# Side-chain changes in a minibinder against NFA_41430

The starting design is a helical minibinder of 74 residues, modeled with its second and third helices against the UPF0102 protein NFA_41430 from Nocardia farcinica. All structures and shifts in binding described here are computed, and none has been confirmed by measurement.

Target sequence: MASATILARVGDKQALGAHGEELAARFLRDAGMEIVARNWRCRYGELDLIARDAQTTAFVEVKTRRGLGFGTPAEAVTFTKRQRIRRLALLWLAEQDGPWQQIRFDVVSVLMTPGHRPVIDHLKAVF

Starting design: EKIYAVFLRARSRLRKHLSATTDKAAKKKGIKDFVEFMTDYYNENKDKDNDQDDLDNFDKELDAFFIEFLKVLQ

Here is the predicted structure of the unmutated complex.
Amino acid sequence: MASATILARVGDKQALGAHGEELAARFLRDAGMEIVARNWRCRYGELDLIARDAQTTAFVEVKTRRGLGFGTPAEAVTFTKRQRIRRLALLWLAEQDGPWQQIRFDVVSVLMTPGHRPVIDHLKAVF
Amino acid sequence: EKIYAVFLRARSRLRKHLSATTDKAAKKKGIKDFVEFMTDYYNENKDKDNDQDDLDNFDKELDAFFIEFLKVLQ
């Protein structure tokens, strides 16, 4: 009983994150951006979303959280996380054919409140 | 050998490679090799006896290096 409850809670958190990433991808597409990659992985880590915004490639960190019907200010990405994302972006860029692209680093915040529409904030060029 | 000293030497070698090379594919490979090498070295050595001031300098200069070279490679 307790083990099944713990596994259900882990599964719920993974599903929340996956749902948040799907909502973020759809939000970016509706804004006219092209999703180039999702959950791009290498042996050093993972990038959540890579999207094309006109001539710029945006490396997008998705932050999903559950709320109680009120929003919070935009979340900062920690210094260590920024370093990891920049390093992974370099590795992704080095694997791409053709000319190097203009880049930026974005955050999409997804707040899911039971019984309410998700609140999505897209923060461009935050680092 | 300490992480910061290795970083300074590897960065110097990369800068020499980039200045001697006009081919963009060769530049990309050099940067990729540097990032992979330093990531592996950091992960293997971050828990060893390193000077905290040197680790702080390493973190700061690594971030500045990535910002610089991300812009150059665009």

On the binder's helix 2, Val35 lies against target Arg87, Leu90 and Leu91, while Glu36, Thr39 and Asp40 gather around target Tyr44. On helix 3, Asp59 touches target Phe79, Asp63 forms a salt bridge with target Arg86, and Phe66 and Leu70 both meet target Leu90. Each trial alters the incumbent, the best design up to that point, and every change refers to a binder residue.

## Trial 1. Lys28→Asn/Glu36→Asp/Asp59→Phe

With Lys28→Asn/Glu36→Asp/Asp59→Phe in place, the binder is predicted to bind the target worse. Beforehand, Lys28 hydrogen-bonds to the backbone of target Gln96, Glu36 rests on target Tyr44, and Asp59 on target Phe79. The variant cannot be placed reliably on the target, so its new contacts are unknown. Two shortened side chains may lose reach, or the new ring may fit poorly, but no single change can be blamed. The starting design remains the incumbent.

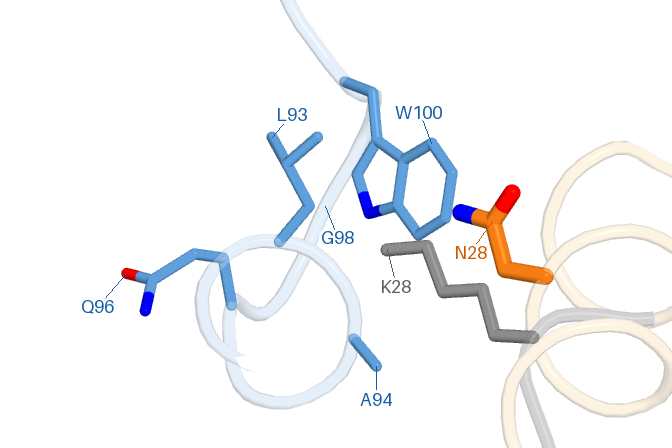
Lys28→Asn, with the old side chain in gray, the new one in orange, and target residues including Ala94, Gln96 and Trp100 in blue. In every panel, a dashed line is a polar contact in that particular model; the text counts only contacts that most of the models share.

## Trial 2. Asp49→Glu/Asp59→His/Phe66→Met

The combination modeled here is Asp49→Glu/Asp59→His/Phe66→Met, and it appears to enhance binding greatly. Loop position 49 has no persistent target contact with either side chain. Position 59 trades its contact with target Phe79 for a hydrogen bond from its own backbone to target Gln83, and sheds a negative charge. Met66 keeps the phenylalanine's contacts with target Arg87 and Leu90 but loses Arg86. This trial alone cannot apportion the gain, and all three changes carry forward.

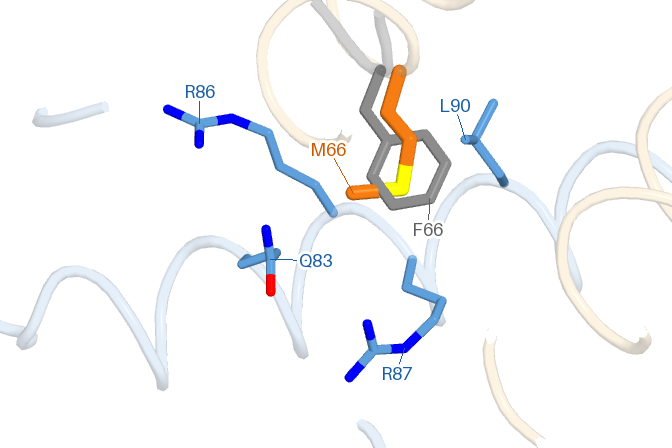
Phe66→Met beside target Gln83, Arg86, Arg87 and Leu90.

## Trial 3. Lys28→Leu/Thr39→Ser/Gln74→Val

Following Lys28→Leu/Thr39→Ser/Gln74→Val, the target is expected to be bound about as well as by the incumbent. Leu28 still meets target Ala94 and Trp100 but cannot make the lysine's hydrogen bonds to the target backbone at Gln96 and Gly98. Ser39 keeps target Tyr44 and loses Arg87, while Val74 preserves the contacts with target Gln101 and Gln102. A new hydrogen bond from the backbone of binder Glu36 to target Tyr44 may offset the losses. None of the changes is kept.

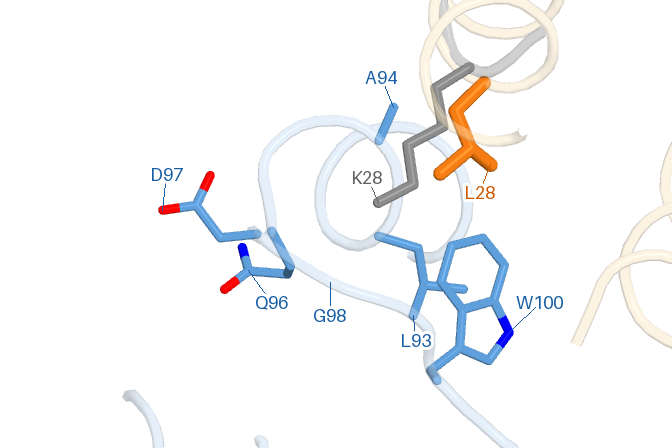
Lys28→Leu near target Ala94, Gln96, Gly98 and Trp100.

## Trial 4. Glu49→Asp

Incorporating Glu49→Asp is predicted to leave affinity essentially unaltered. Neither acid engages the target steadily, and the loss of packing between binder Asp63 and target Arg86 carries no evident cost. This reversal suggests that position 49 contributes little to the gain in trial 2. The incumbent keeps Glu49.

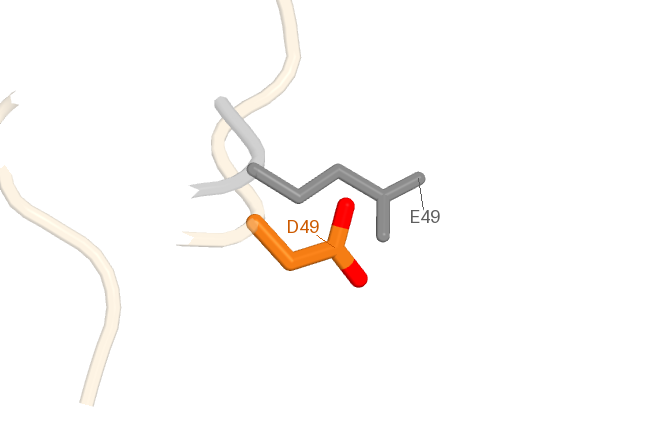
Glu49→Asp, with no target residue close enough to be drawn.

## Trial 5. His59→Tyr

With His59→Tyr in place, the binder is expected to bind the target less well. The backbone hydrogen bond to target Gln83 survives, while binder Thr39 loses its packing against target Arg87. That contact also disappears in trial 3 without a net penalty, so the contacts do not clearly explain the result. The larger ring may be harder to accommodate on this part of helix 3. His59 stays.

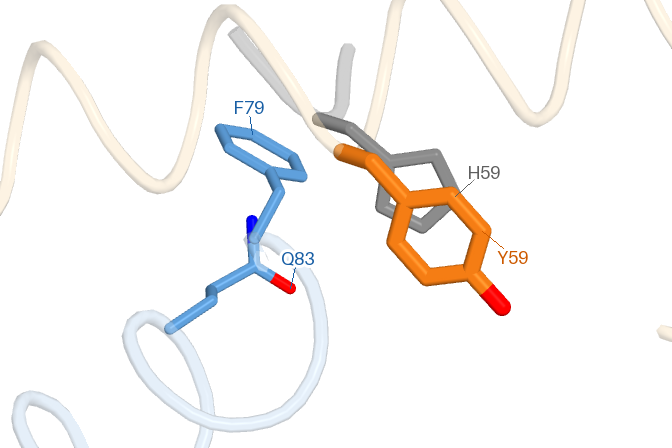
His59→Tyr beside target Phe79 and Gln83.

## Trial 6. Met66→Phe

What is modeled in this case is Met66→Phe, and it appears to enhance binding. Methionine touches only target Arg87 and Leu90, whereas the restored ring also covers Gln83 and Arg86, although binder Asp63 loses its packing on the latter. A broad, rigid ring plausibly suits a surface formed by leucine and the aliphatic stems of long polar residues.

Phe66 carries forward. Since methionine is the poorer choice here and position 49 is indifferent, the gain in trial 2 most likely comes from Asp59→His.

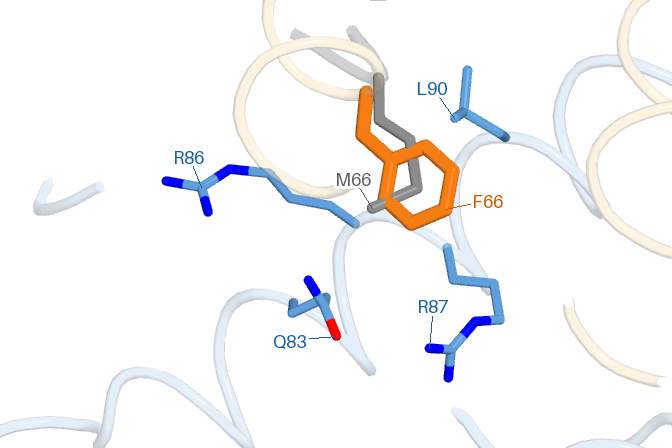
Met66→Phe with target Gln83, Arg86, Arg87 and Leu90.

## Trial 7. Phe69→Leu

Following Phe69→Leu, the target is predicted to be bound far better than by the incumbent. Phe69 only grazes target Leu90 and Trp100, whereas the smaller leucine settles against Leu90. Farther along the binder, Leu73 gains contact with target Leu93, and Gln74 with target Ile103. A reasonable inference is that removing the bulky ring lets the end of helix 3 sit closer to this hydrophobic patch. Leu69 joins the incumbent.

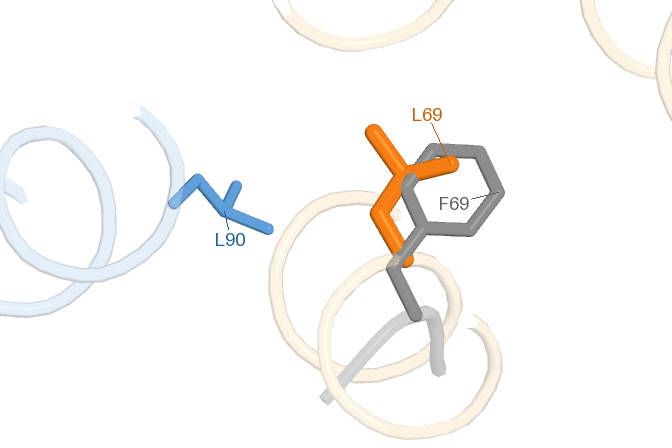
Phe69→Leu beside target Leu90.

## Trial 8. Val35→Tyr

Incorporating Val35→Tyr is predicted to reduce affinity sharply. Valine fits against target Arg87, Leu90 and Leu91. Tyrosine gives up Leu90, reaches target Tyr44 and hydrogen-bonds to the backbone of Arg87.

Other contacts shift as well. Binder Lys32 gains a salt bridge with target Glu95 and binder Leu73 meets target Ala94, but binder Thr39 loses its hold on target Arg87 and binder Asp40 its packing on target Tyr44. The ring is probably too large for this central site, and the added contacts apparently cannot make up for the disturbed fit. Val35 is retained.

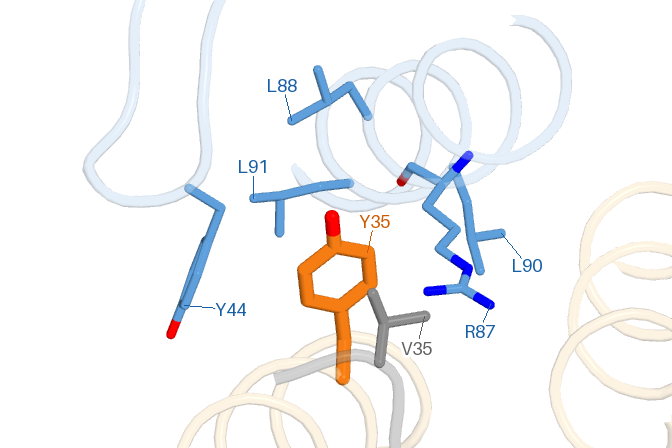
Val35→Tyr among target Tyr44, Arg87, Leu90 and Leu91.

## Trial 9. His59→Asn

With His59→Asn in place, the binder is predicted to bind the target about equally well. Both residues make the backbone hydrogen bond to target Gln83. Considered alongside aspartate and tyrosine, this suggests a preference for a polar, largely uncharged side chain of modest size, with no specific need for imidazole. The incumbent keeps His59.

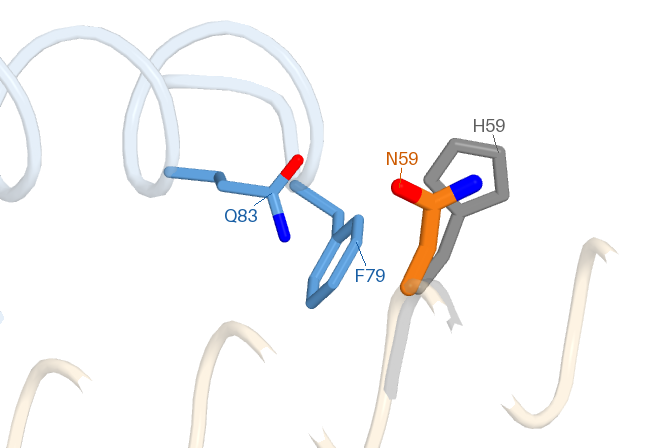
His59→Asn with target Phe79 and Gln83.

## Trial 10. Thr39→Tyr

The change modeled here is Thr39→Tyr, and it appears to leave binding largely unaffected. Tyrosine still lies against target Tyr44 and Arg87 but lacks the threonine's hydrogen bond to Arg87. Binder Asp40 also loses its hydrogen bond and packing with target Tyr44. Either the larger ring compensates, or these contacts contribute little. Thr39 remains.

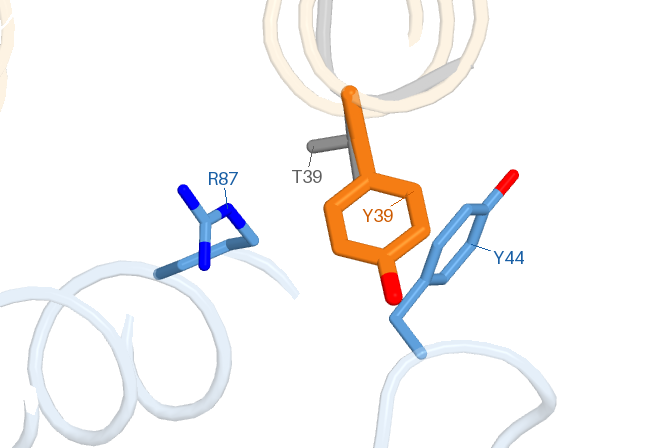
Thr39→Tyr beside target Tyr44 and Arg87.

## Trial 11. Leu70→Val

Following Leu70→Val, the target is expected to be bound far worse than by the incumbent. Leucine spans Arg86 and Leu90 on the target's helix and Ile103 and Phe105 on its strand. Valine reaches only Leu90 and Ile103, and binder Gln74 loses its hydrogen bond to the backbone of target Ile103. The shorter side chain probably leaves a hydrophobic pocket underfilled, and its β-branching is also less favorable in a helix. Leu70 stays.

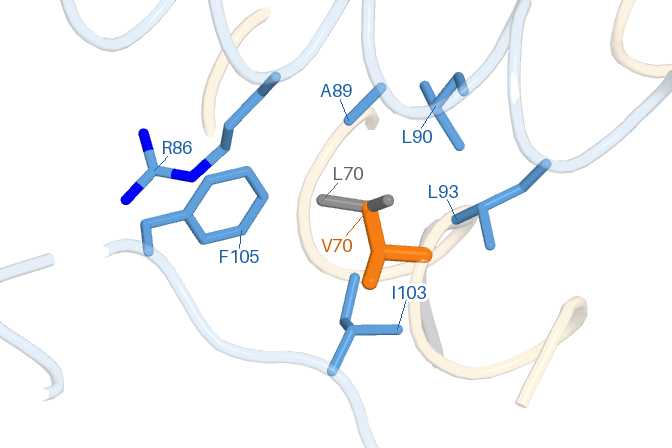
Leu70→Val among target Arg86, Leu90, Ile103 and Phe105.

## Trial 12. Val72→Ala

Incorporating Val72→Ala is not predicted to alter affinity appreciably. Both side chains merely brush target Trp100, so trimming two methyl groups from this helix 3 position presumably removes little buried interface. The incumbent keeps Val72.

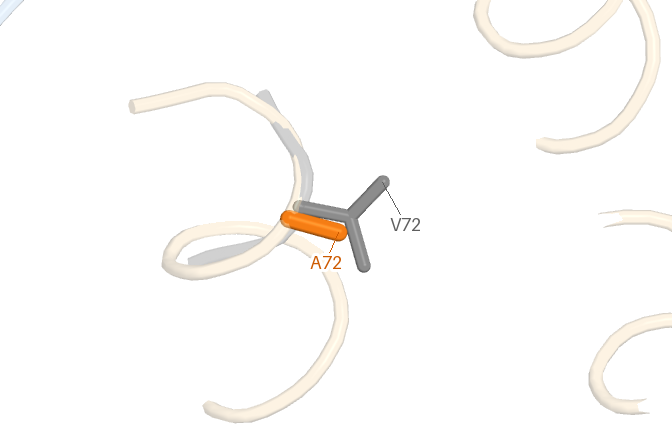
Val72→Ala, with no target residue near enough to be shown.

## Trial 13. Phe66→Tyr

With Phe66→Tyr in place, the binder is expected to bind the target much as before. The ring keeps its contacts with target Gln83, Arg86, Arg87 and Leu90 and adds a hydrogen bond to Arg87. A hydroxyl must give up water to form such a bond, which may cancel the benefit. The shared aromatic surface seems to matter more, and Phe66 is retained.

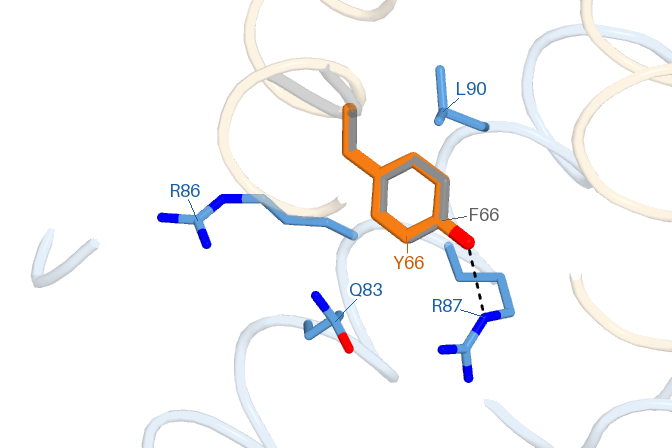
Phe66→Tyr against target Gln83, Arg86, Arg87 and Leu90.

## Trial 14. Lys32→Tyr

What is modeled in this trial is Lys32→Tyr, and it appears to make little difference to binding. Lysine only skims target Leu91 and Ala94, while tyrosine rests more fully on both. The extra contact may be too peripheral to count for much. The change is not carried forward.

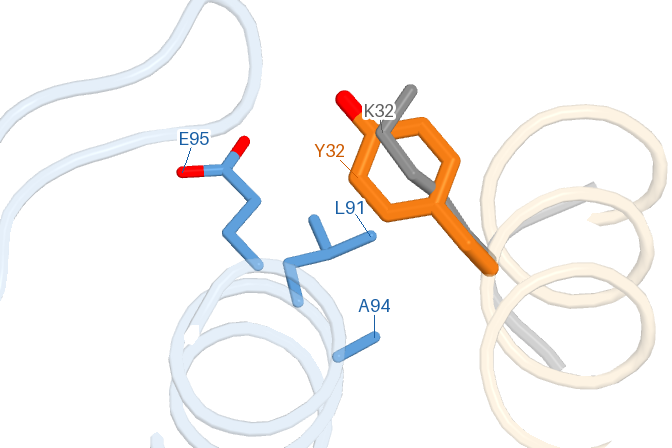
Lys32→Tyr near target Leu91, Ala94 and Glu95.

## Trial 15. Glu49→Asp

Following Glu49→Asp, now in a design carrying Phe66 and Leu69, the target is predicted to be bound about as well as by the incumbent. As in trial 4, this loop residue forms no lasting target contact at either side-chain length. Glu49 stays.

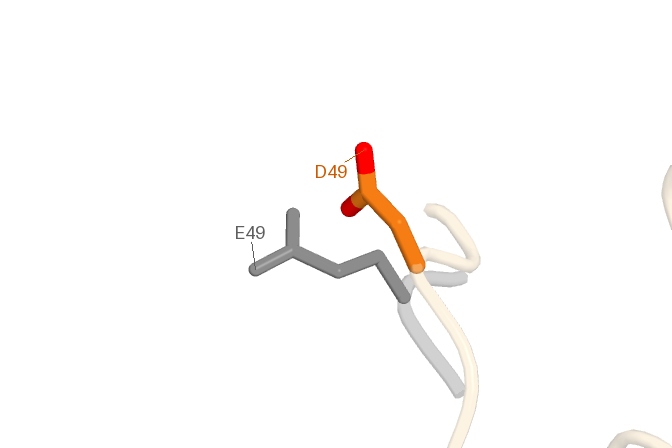
Glu49→Asp, with no target residue within drawing range.

## Trial 16. Lys32→Arg

Incorporating Lys32→Arg is expected to leave affinity about the same. Arginine preserves the positive charge and, like lysine, makes only glancing contact with target Leu91 and Ala94. Together with the tyrosine variant, this points to a tolerant site on helix 2. Lys32 remains.

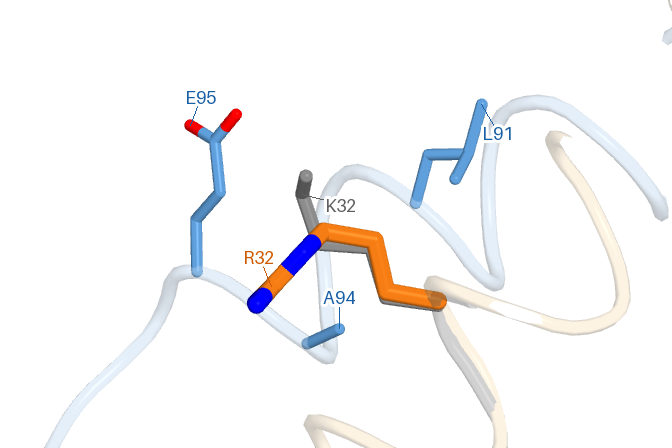
Lys32→Arg beside target Leu91, Ala94 and Glu95.

## Trial 17. Asp40→Leu

With Asp40→Leu in place, the binder is predicted to bind the target about the same. Leucine keeps the packing against target Tyr44 but cannot form the aspartate's hydrogen bond to it. In agreement with trial 10, that bond seems dispensable, or replaceable by nonpolar contact. The incumbent keeps Asp40.

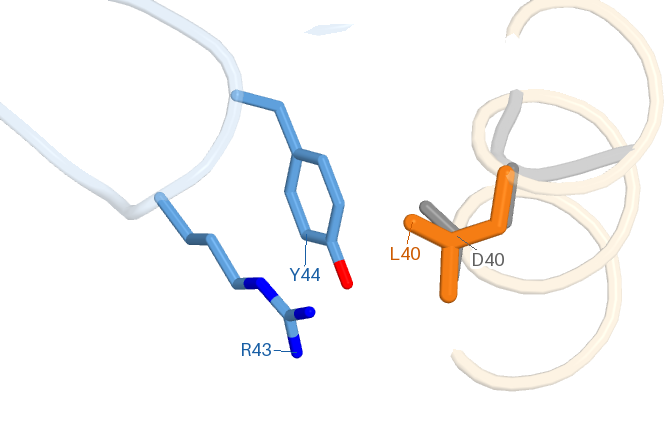
Asp40→Leu near target Arg43 and Tyr44.

## The best design

The best design overall is the one formed in trial 7. It differs from the start by Asp49→Glu/Asp59→His/Phe69→Leu and is predicted to bind far better, with a confidently modeled interface.

Final design: EKIYAVFLRARSRLRKHLSATTDKAAKKKGIKDFVEFMTDYYNENKDKENDQDDLDNFHKELDAFFIELLKVLQ

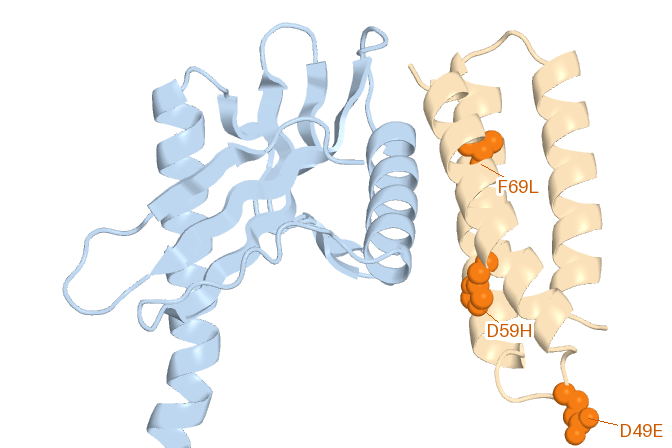
The whole final complex, with the target in pale blue, the binder in pale orange and the side chains that differ from the start as orange spheres.

## What the target favors in a binder

The predictions favor a closely fitted hydrophobic cluster around target Leu90, supplied by binder positions 35, 66, 69 and 70. Among the residues tried, they prefer a compact valine at 35, an aromatic phenylalanine or tyrosine at 66, leucine at 69, and a leucine at 70 that reaches target Ile103 and Phe105. At binder position 59, beside target Gln83, they favor histidine or asparagine.

Polar contacts flank this cluster in the model. Binder Asp63 pairs with target Arg86, and binder Lys28 and Gln74 hydrogen-bond to the target backbone, although none of these residues is tested alone. Binder positions 32, 39, 40, 49 and 72 tolerate the substitutions tried, and an extra hydrogen bond or peripheral contact does not by itself improve predicted binding.

The predictions argue against tyrosine at binder positions 35 and 59, phenylalanine at 69, methionine at 66, valine at 70 and, by inference, aspartate at 59. Above all, they favor matching the size and shape of each central side chain to the space the target offers.